Changing a minibinder against an HxlR-type helix-turn-helix protein

The target was an HTH hxlR-type domain-containing protein from Acrocarpospora phusangensis, and the binder was a 66-residue miniprotein.

Target sequence: MGMKMTRSRAQDPNVCGVTAAIAVIDGKWKTVLLWTLESGPHRPGELRRGLPGLTEKVLTQTLREMEADGLVHREVHDVRPLKTVYSLTSFGRELADALEPLSDWGHRRLEKLTEAQPVS

Starting binder: MKKLSFKELTPEEVIKANQQFFKIMDKRGISSSSPDWLSALSELREMYKKILKKKLAKKKKKKKKQ

In silico complex, binder last:
Amino acid sequence: MGMKMTRSRAQDPNVCGVTAAIAVIDGKWKTVLLWTLESGPHRPGELRRGLPGLTEKVLTQTLREMEADGLVHREVHDVRPLKTVYSLTSFGRELADALEPLSDWGHRRLEKLTEAQPVS
Amino acid sequence: MKKLSFKELTPEEVIKANQQFFKIMDKRGISSSSPDWLSALSELREMYKKILKKKLAKKKKKKKKQ
């Protein structure tokens, strides 16, 4: 029985809930973008200004993936020059809220590592 | 403690905090490809919280003076 690929057919959400959530924020920029957009709508240039090393190509692809996952909404204003603005959906905001206790736990763990083995 | 509203951060405050975070990570040699990257992001979140707490304390002071 070759079950590995067909079992991952996403018909078992009870087993894969944490894995599914991690997959949605998988990648180096998605969590930072999610948290940045909690403050409100941003233009792509504003996002790049705050994230050194994030190219326009990578930003566009990352936001497209987040849009496909229902986390962000893209709005194009018909003005001169064209103005594109990204914001969180209600679903994206739910994910951002869900990450808060995980971030708190991670911060406490980092503090414990620093106390036990101080980094130079 | 009350749940902090990250909507009260302005875009400029967030951009500035993000810039500062990346400078710190660069000095520590932690990049987005590092296994420490996700745990390092918790420090960015704490920077946001510090800004929000300062704004809340300032509003509290102003309210008491009225």

The site was mostly helical. It included the target's stretch from K28 to S39, with the tryptophans W29 and W35, a region from P41 to P52 that takes in loops, and a helical surface from R93 to L110 bearing the acidic E100 and D104. The binder met it with two helices and the loops before each. All structures and changes in binding described here were computed, and none was measured. Each variant was built on the current lead, initially the starting design, and compared with it.

With L to Y at position 9 and L to M at position 44, the first variant was predicted to bind more weakly. In the opening loop, L9 had brushed the target's S39, and tyrosine found no lasting partner. In the second helix, M44 exchanged a faint contact with the target's V32 for packing against W35. A repulsion between the binder's K7 and the target's R93 also disappeared, so the contacts did not explain the loss.

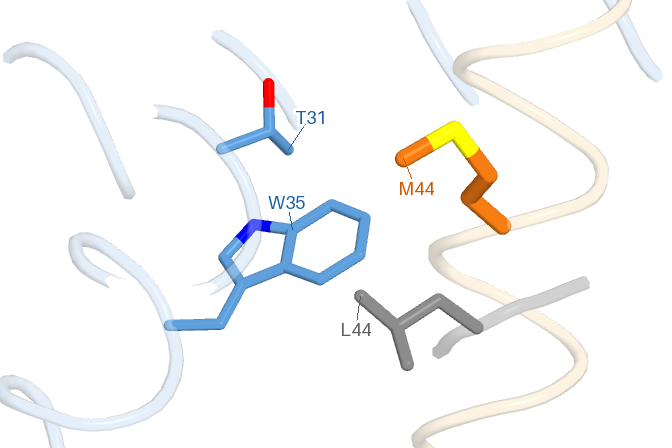
L44M near target T31 and W35, with the old binder laid onto the new pose, the old side chain gray, the new one orange and target residues blue. Dashes in these pictures mark polar contacts in a single prediction; the text goes by what most predictions agree on, which may be fewer bonds.

When N to S at position 18 and L to Q at position 41 were introduced, the modelled complex was weaker. N18, in the first helix, had hydrogen-bonded to the target's T36 and rested against G50 and L51, while L41, in the second, had covered the target's T31 and V32. The variant could not be placed reliably. Serine may have been too short, or glutamine too polar for that patch.

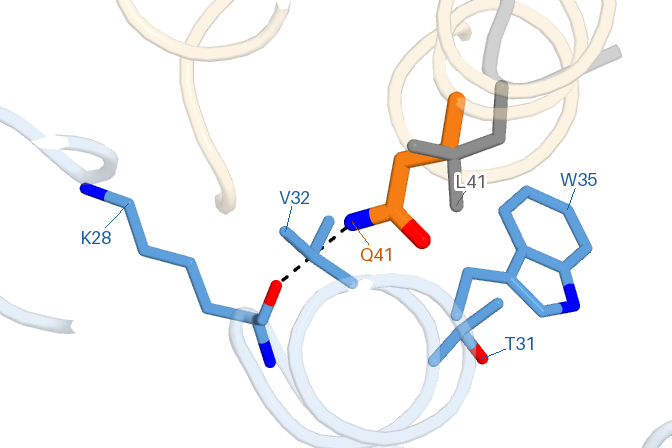
L41Q with target K28, T31, V32 and W35.

Changing E to A at position 12 and K to Q at position 49 gave a likely looser binder. In the first helix, E12 had formed a salt bridge with the target's R49, and in the second, K49 had paired with the target's E100 and D104. Alanine made no persistent contact and glutamine only grazed E100. Lost charge pairing was the probable cause, though the two shares could not be separated.

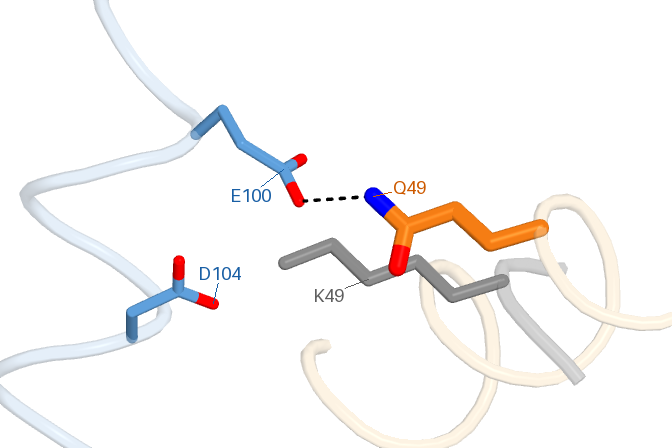
K49Q with target E100 and D104.

The variant with V to T at position 14 and L to A at position 56 was judged about as able to bind as the current lead, and was not kept. In the first helix, V14 had lain against the target's T36 and S39. Threonine, of similar shape, gave up T36 but stayed on S39 and hydrogen-bonded to it, apparently an even trade. Position 56 did not engage the target with either residue.

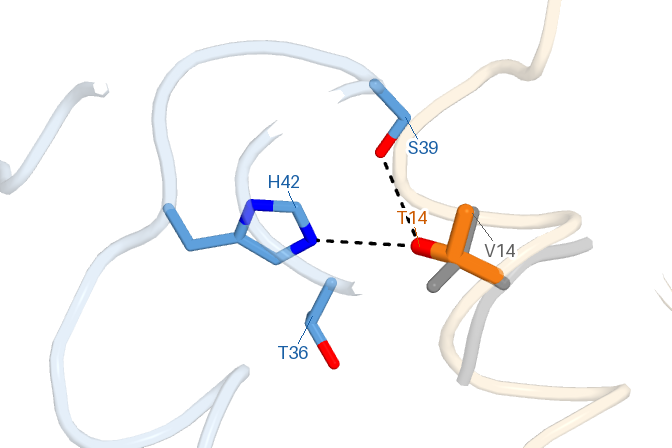
V14T with target T36, S39 and H42.

E to K at position 46, again with L to A at position 56, was expected to leave binding much as it was. The binder's E46, in the second helix, had sat near the like-charged D104 of the target. Lysine removed that repulsion but formed no salt bridge, merely skimming the target's H107, and the binder's Q19 lost its packing against the target's G50. The current lead stayed.

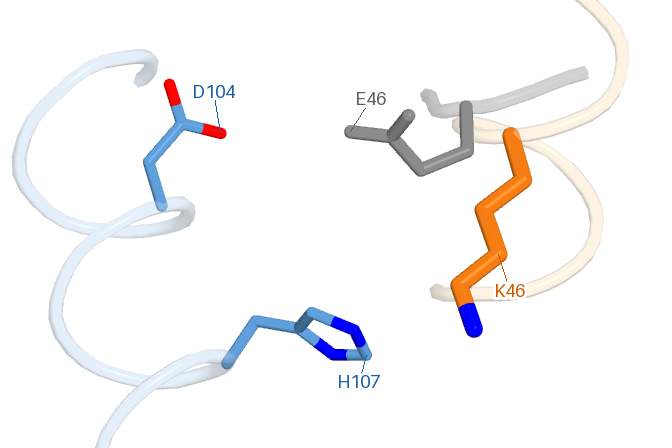
E46K with target D104 and H107.

Swapped into the current lead, K to E at position 3 and F to Q at position 6 impaired predicted binding. Both lay in the opening loop. Position 3 only traded a glancing contact with the target's D97 for one with P41. The ring of F6, however, had rested on the target's E38, which glutamine scarcely reached, and the binder's Q19 again slipped off the target's G50. Losing the ring's broad surface may have mattered.

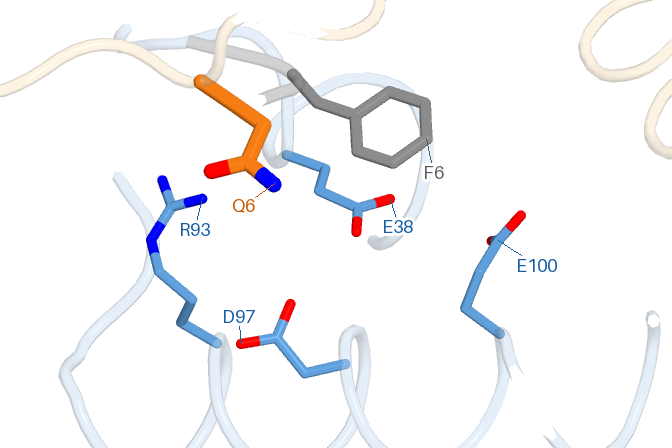
F6Q with target E38, R93, D97 and E100.

One would expect the variant with F to R at position 6 and V to H at position 14 to bind more weakly. Arginine held no contact, despite the opposite charge of the target's E38, whereas histidine still lay against the target's T36 and S39. The binder's L44 gained packing on the target's V32, and K7 escaped the target's R93. With so much preserved or eased, the missing ring at position 6 was again a plausible cause.

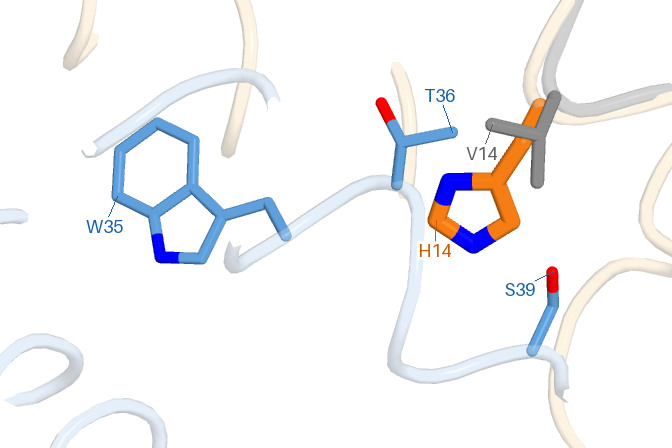
V14H with target W35, T36 and S39.

With Q to K at position 20 and S to A at position 39, the computed complex was essentially no different, and neither change was kept. Position 20, in the first helix, had no regular partner before or after. At position 39, in the second, serine and alanine both just brushed the target's L110, so the hydroxyl seemed dispensable.

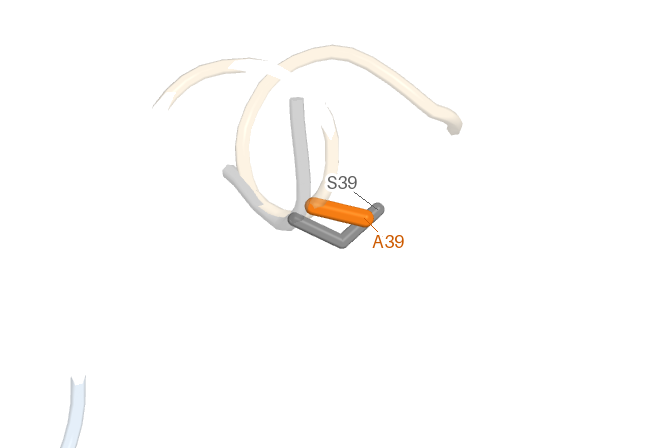
S39A, with no target residue close enough to be drawn.

L to M at position 9 and Q to E at position 19 gave a binder likely on par with the current lead, which stayed. Methionine grazed the target's S39 as leucine had. In the first helix, Q19 had hydrogen-bonded to the backbone of the target's R49 and leaned on G50. Glutamate, lacking the amide donor, kept only faint contact with them, suggesting that this hydrogen bond contributed little.

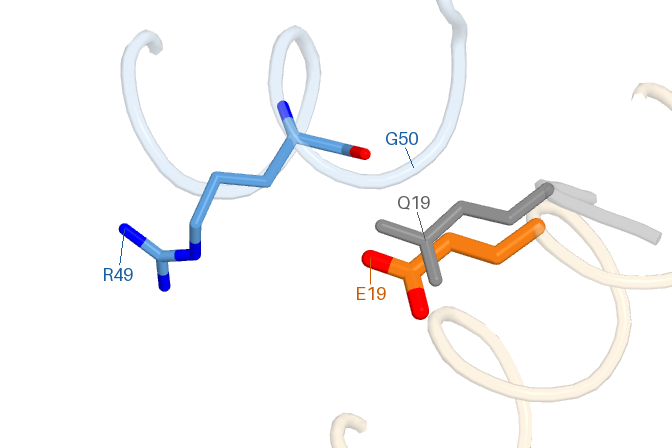
Q19E with target R49 and G50.

The variant with P to I at position 11 and E to Y at position 43 was predicted to be better able to bind, and became the current lead. In the first helix, P11 had rested on the target's H42, and the larger, branched isoleucine covered the target's E46 as well. In the second, E43 had been unengaged, while tyrosine settled against the target's H107. Either added surface could have helped.

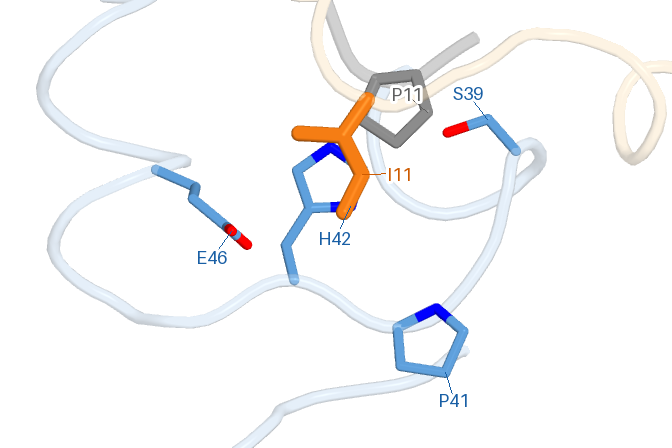
P11I with target S39, P41, H42 and E46.

K to L at position 3 and Y to K at position 43 were expected to leave binding about the same. Position 3 was out of regular contact with either side chain, and K43 gave up the tyrosine's contact with the target's H107. That this cost so little hinted that I11 had supplied more of the preceding gain. The current lead kept Y43.

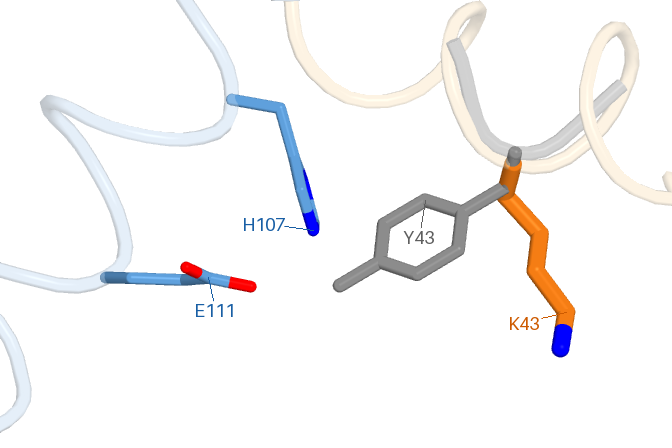
Y43K with target H107 and E111.

Swapped in together, E to Q at position 46 and Y to F at position 48 did not appreciably alter predicted binding, and were not carried forward. Q46 replaced repulsion from the target's D104 with a hydrogen bond and lay against H107, but the binder's I15 lost contact with the target's E46. In the second helix, F48 met the target's W35 as tyrosine had. As with lysine, relieving the repulsion at position 46 brought no net benefit.

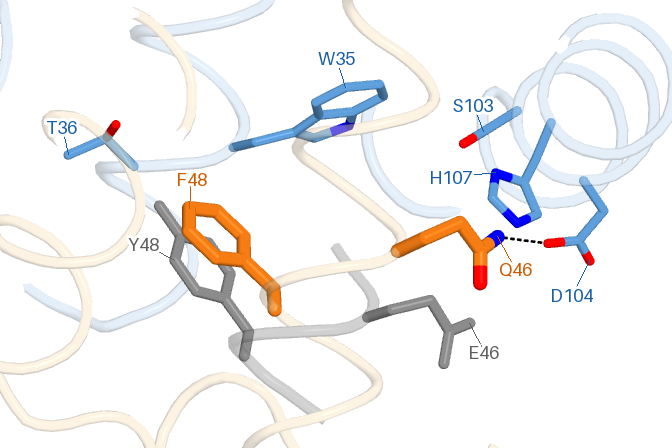
E46Q and Y48F with target W35, T36, S103, D104 and H107.

One would expect the variant with F to Y at position 6 and S to V at position 32 to bind more tightly, and it became the current lead. Tyrosine kept a ring on the target's E38 and extended to E100, making a hydrogen bond there. In the loop between the helices, S32 had touched the target's K28, and the hydrophobic valine reached W29 too. The binder's S42 gained a hydrogen bond to the target's H107, while Q19 and L41 lost packing with the target's G50 and W35, respectively. Both changes plausibly contributed.

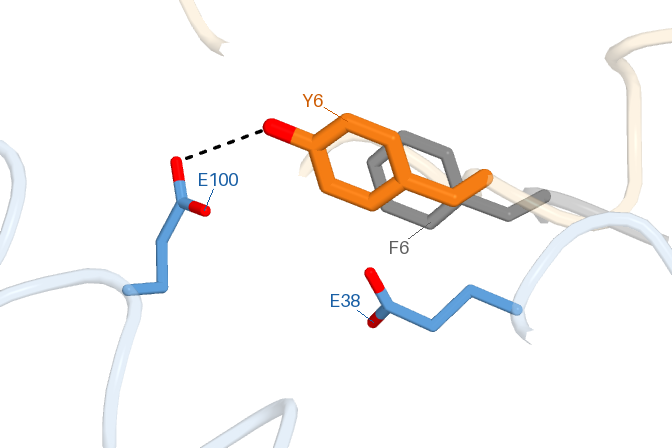
F6Y with target E38 and E100.

When L to F at position 9 and R to A at position 45 were introduced, the modelled complex was far weaker. L9 had only skimmed the target's S39, but R45, in the second helix, had lain against the target's W35 and formed salt bridges with E38 and E100. Alanine could offer neither reach nor charge, making it the likelier cause, although the variant's pose was too uncertain to show new contacts.

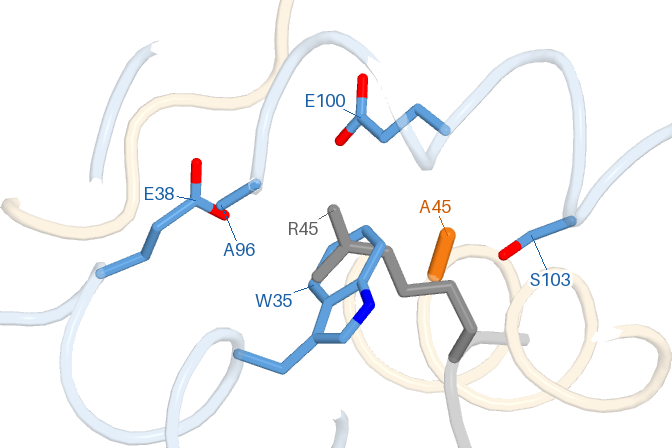
R45A with target W35, E38, A96, E100 and S103.

L to F at position 41 and R to S at position 45 gave a binder likely to be much looser. F41 retained the target's T31 and V32 and added W35, but S45 lost the salt bridges and hardly reached W35. The binder's Y6 shifted its packing from the target's E100 to S39, and K3 paired with the target's D97. These new contacts apparently could not make up for the arginine.

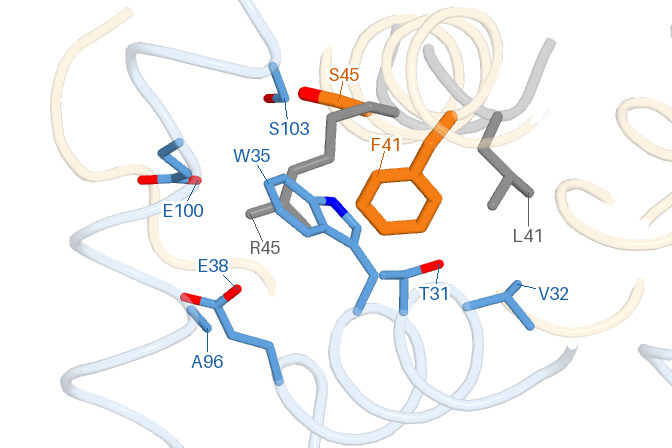
L41F and R45S with target T31, V32, W35, E38, A96, E100 and S103.

The variant with L to E at position 44 and R to N at position 45 was predicted to be far less able to bind. E44 replaced a faint touch on the target's V32 with a hydrogen bond to T36, and N45 stayed against the target's W35 without the salt bridges. The binder's Y6 left the target's E100 for S39 and I11 lost the target's H42, while L38 and S42 gained contacts with the target's T31 and S103, respectively. Touching W35 without a positive charge seemed insufficient, though the added acid may also have hurt.

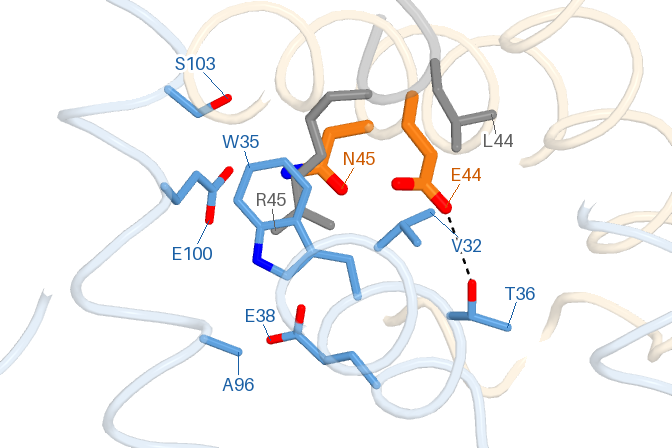
R45N and L44E with target V32, W35, T36, E38, A96, E100 and S103.

S to G at position 39 and S to R at position 42 were expected to improve binding, and this variant became the current lead. S42, in the second helix, had hydrogen-bonded to the target's H107. Arginine still lay against H107, formed a salt bridge with D104 and had a backbone-mediated hydrogen bond with S103. Glycine traded a light touch on the target's L110 for others on S103, G106 and H107, perhaps letting the helix sit closer. The binder's W37 gained the target's T31 and V32, L38 gained the target's L102, and E46 was no longer close to the target's D104, although Y6 lost the target's E100. Charge pairing and a closer fit may both have helped.

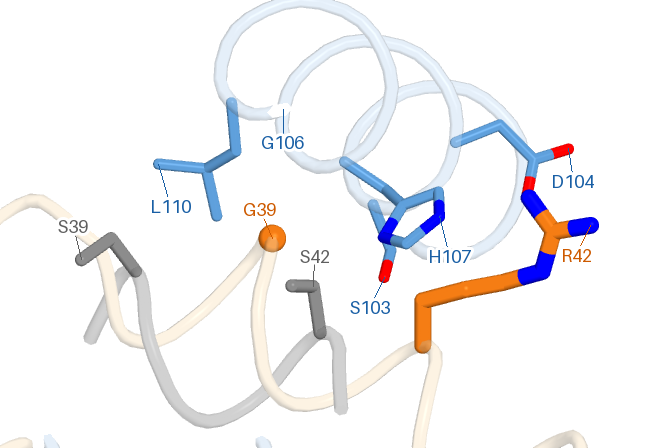
S42R and S39G with target S103, D104, G106, H107 and L110.

Swapped into the current lead, F to L at position 22 and R to L at position 45 impaired predicted binding. In the first helix, F22 had spanned the target's W29, L51 and P52, of which leucine kept only L51. L45 lay against the target's W35 and E100 but could form no salt bridge. The binder's L9, N18 and Q19 gained contacts with the target's S39, L51 and G50, respectively, while V14 lost the target's T36. The decline was milder than with shorter residues at position 45, perhaps because leucine preserved more packing, but the background and accompanying change differed too.

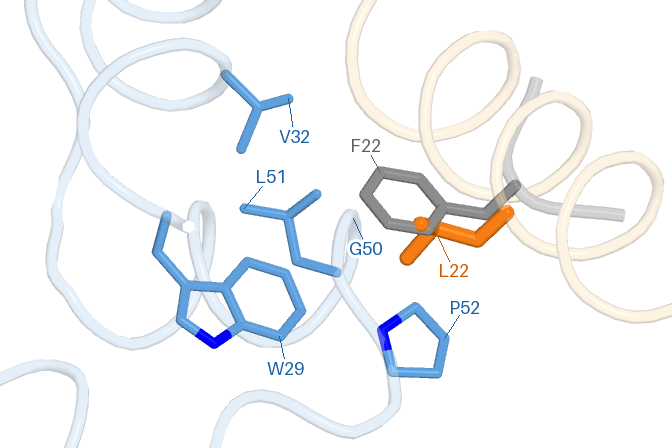
F22L with target W29, V32, G50, L51 and P52.

The best design overall carried Y6, I11, V32, G39, R42 and Y43. It was predicted to bind far better than the starting design, and its interface was modelled with confidence.

Final binder: MKKLSYKELTIEEVIKANQQFFKIMDKRGISVSSPDWLGALRYLREMYKKILKKKLAKKKKKKKKQ

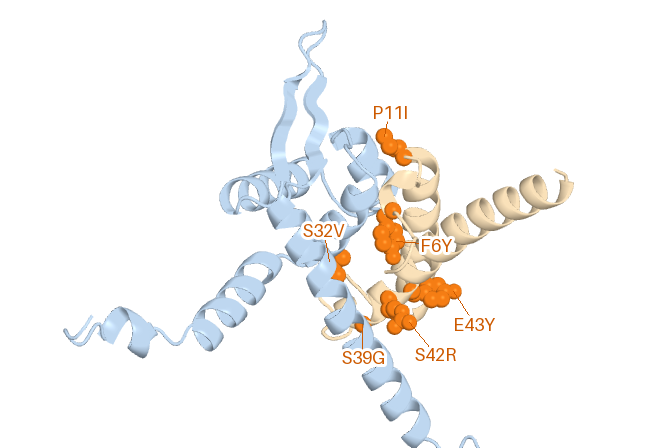
The whole final complex, with the target pale blue, the binder pale orange and side chains that differ from the start shown as orange spheres.

The predictions favored positive side chains facing the target's acidic residues. The strongest case was the binder's R45, lying against the target's W35 and bridging E38 and E100, since every variant without it fared worse. The binder's R42 and K49 completed this arrangement at the target's D104 and E100, and E12 supplied the opposite pairing at the target's R49.

Around these charges, the models favored an aromatic ring at binder position 6 over the target's E38, isoleucine at 11 against the target's H42 and E46, and phenylalanine at 22 across the target's W29, L51 and P52. Hydrophobic residues at binder positions 15, 32, 37, 38 and 41 filled out the interface, with asparagine at 18 bonding to the target's T36 and glycine suiting 39. Binder positions 20, 43, 46 and 56 appeared tolerant. Because changes came in pairs, individual credit remained an inference, but the predictions argued against removing the salt bridges, giving up the rings at 6 and 22, or shortening 18 while making 41 polar.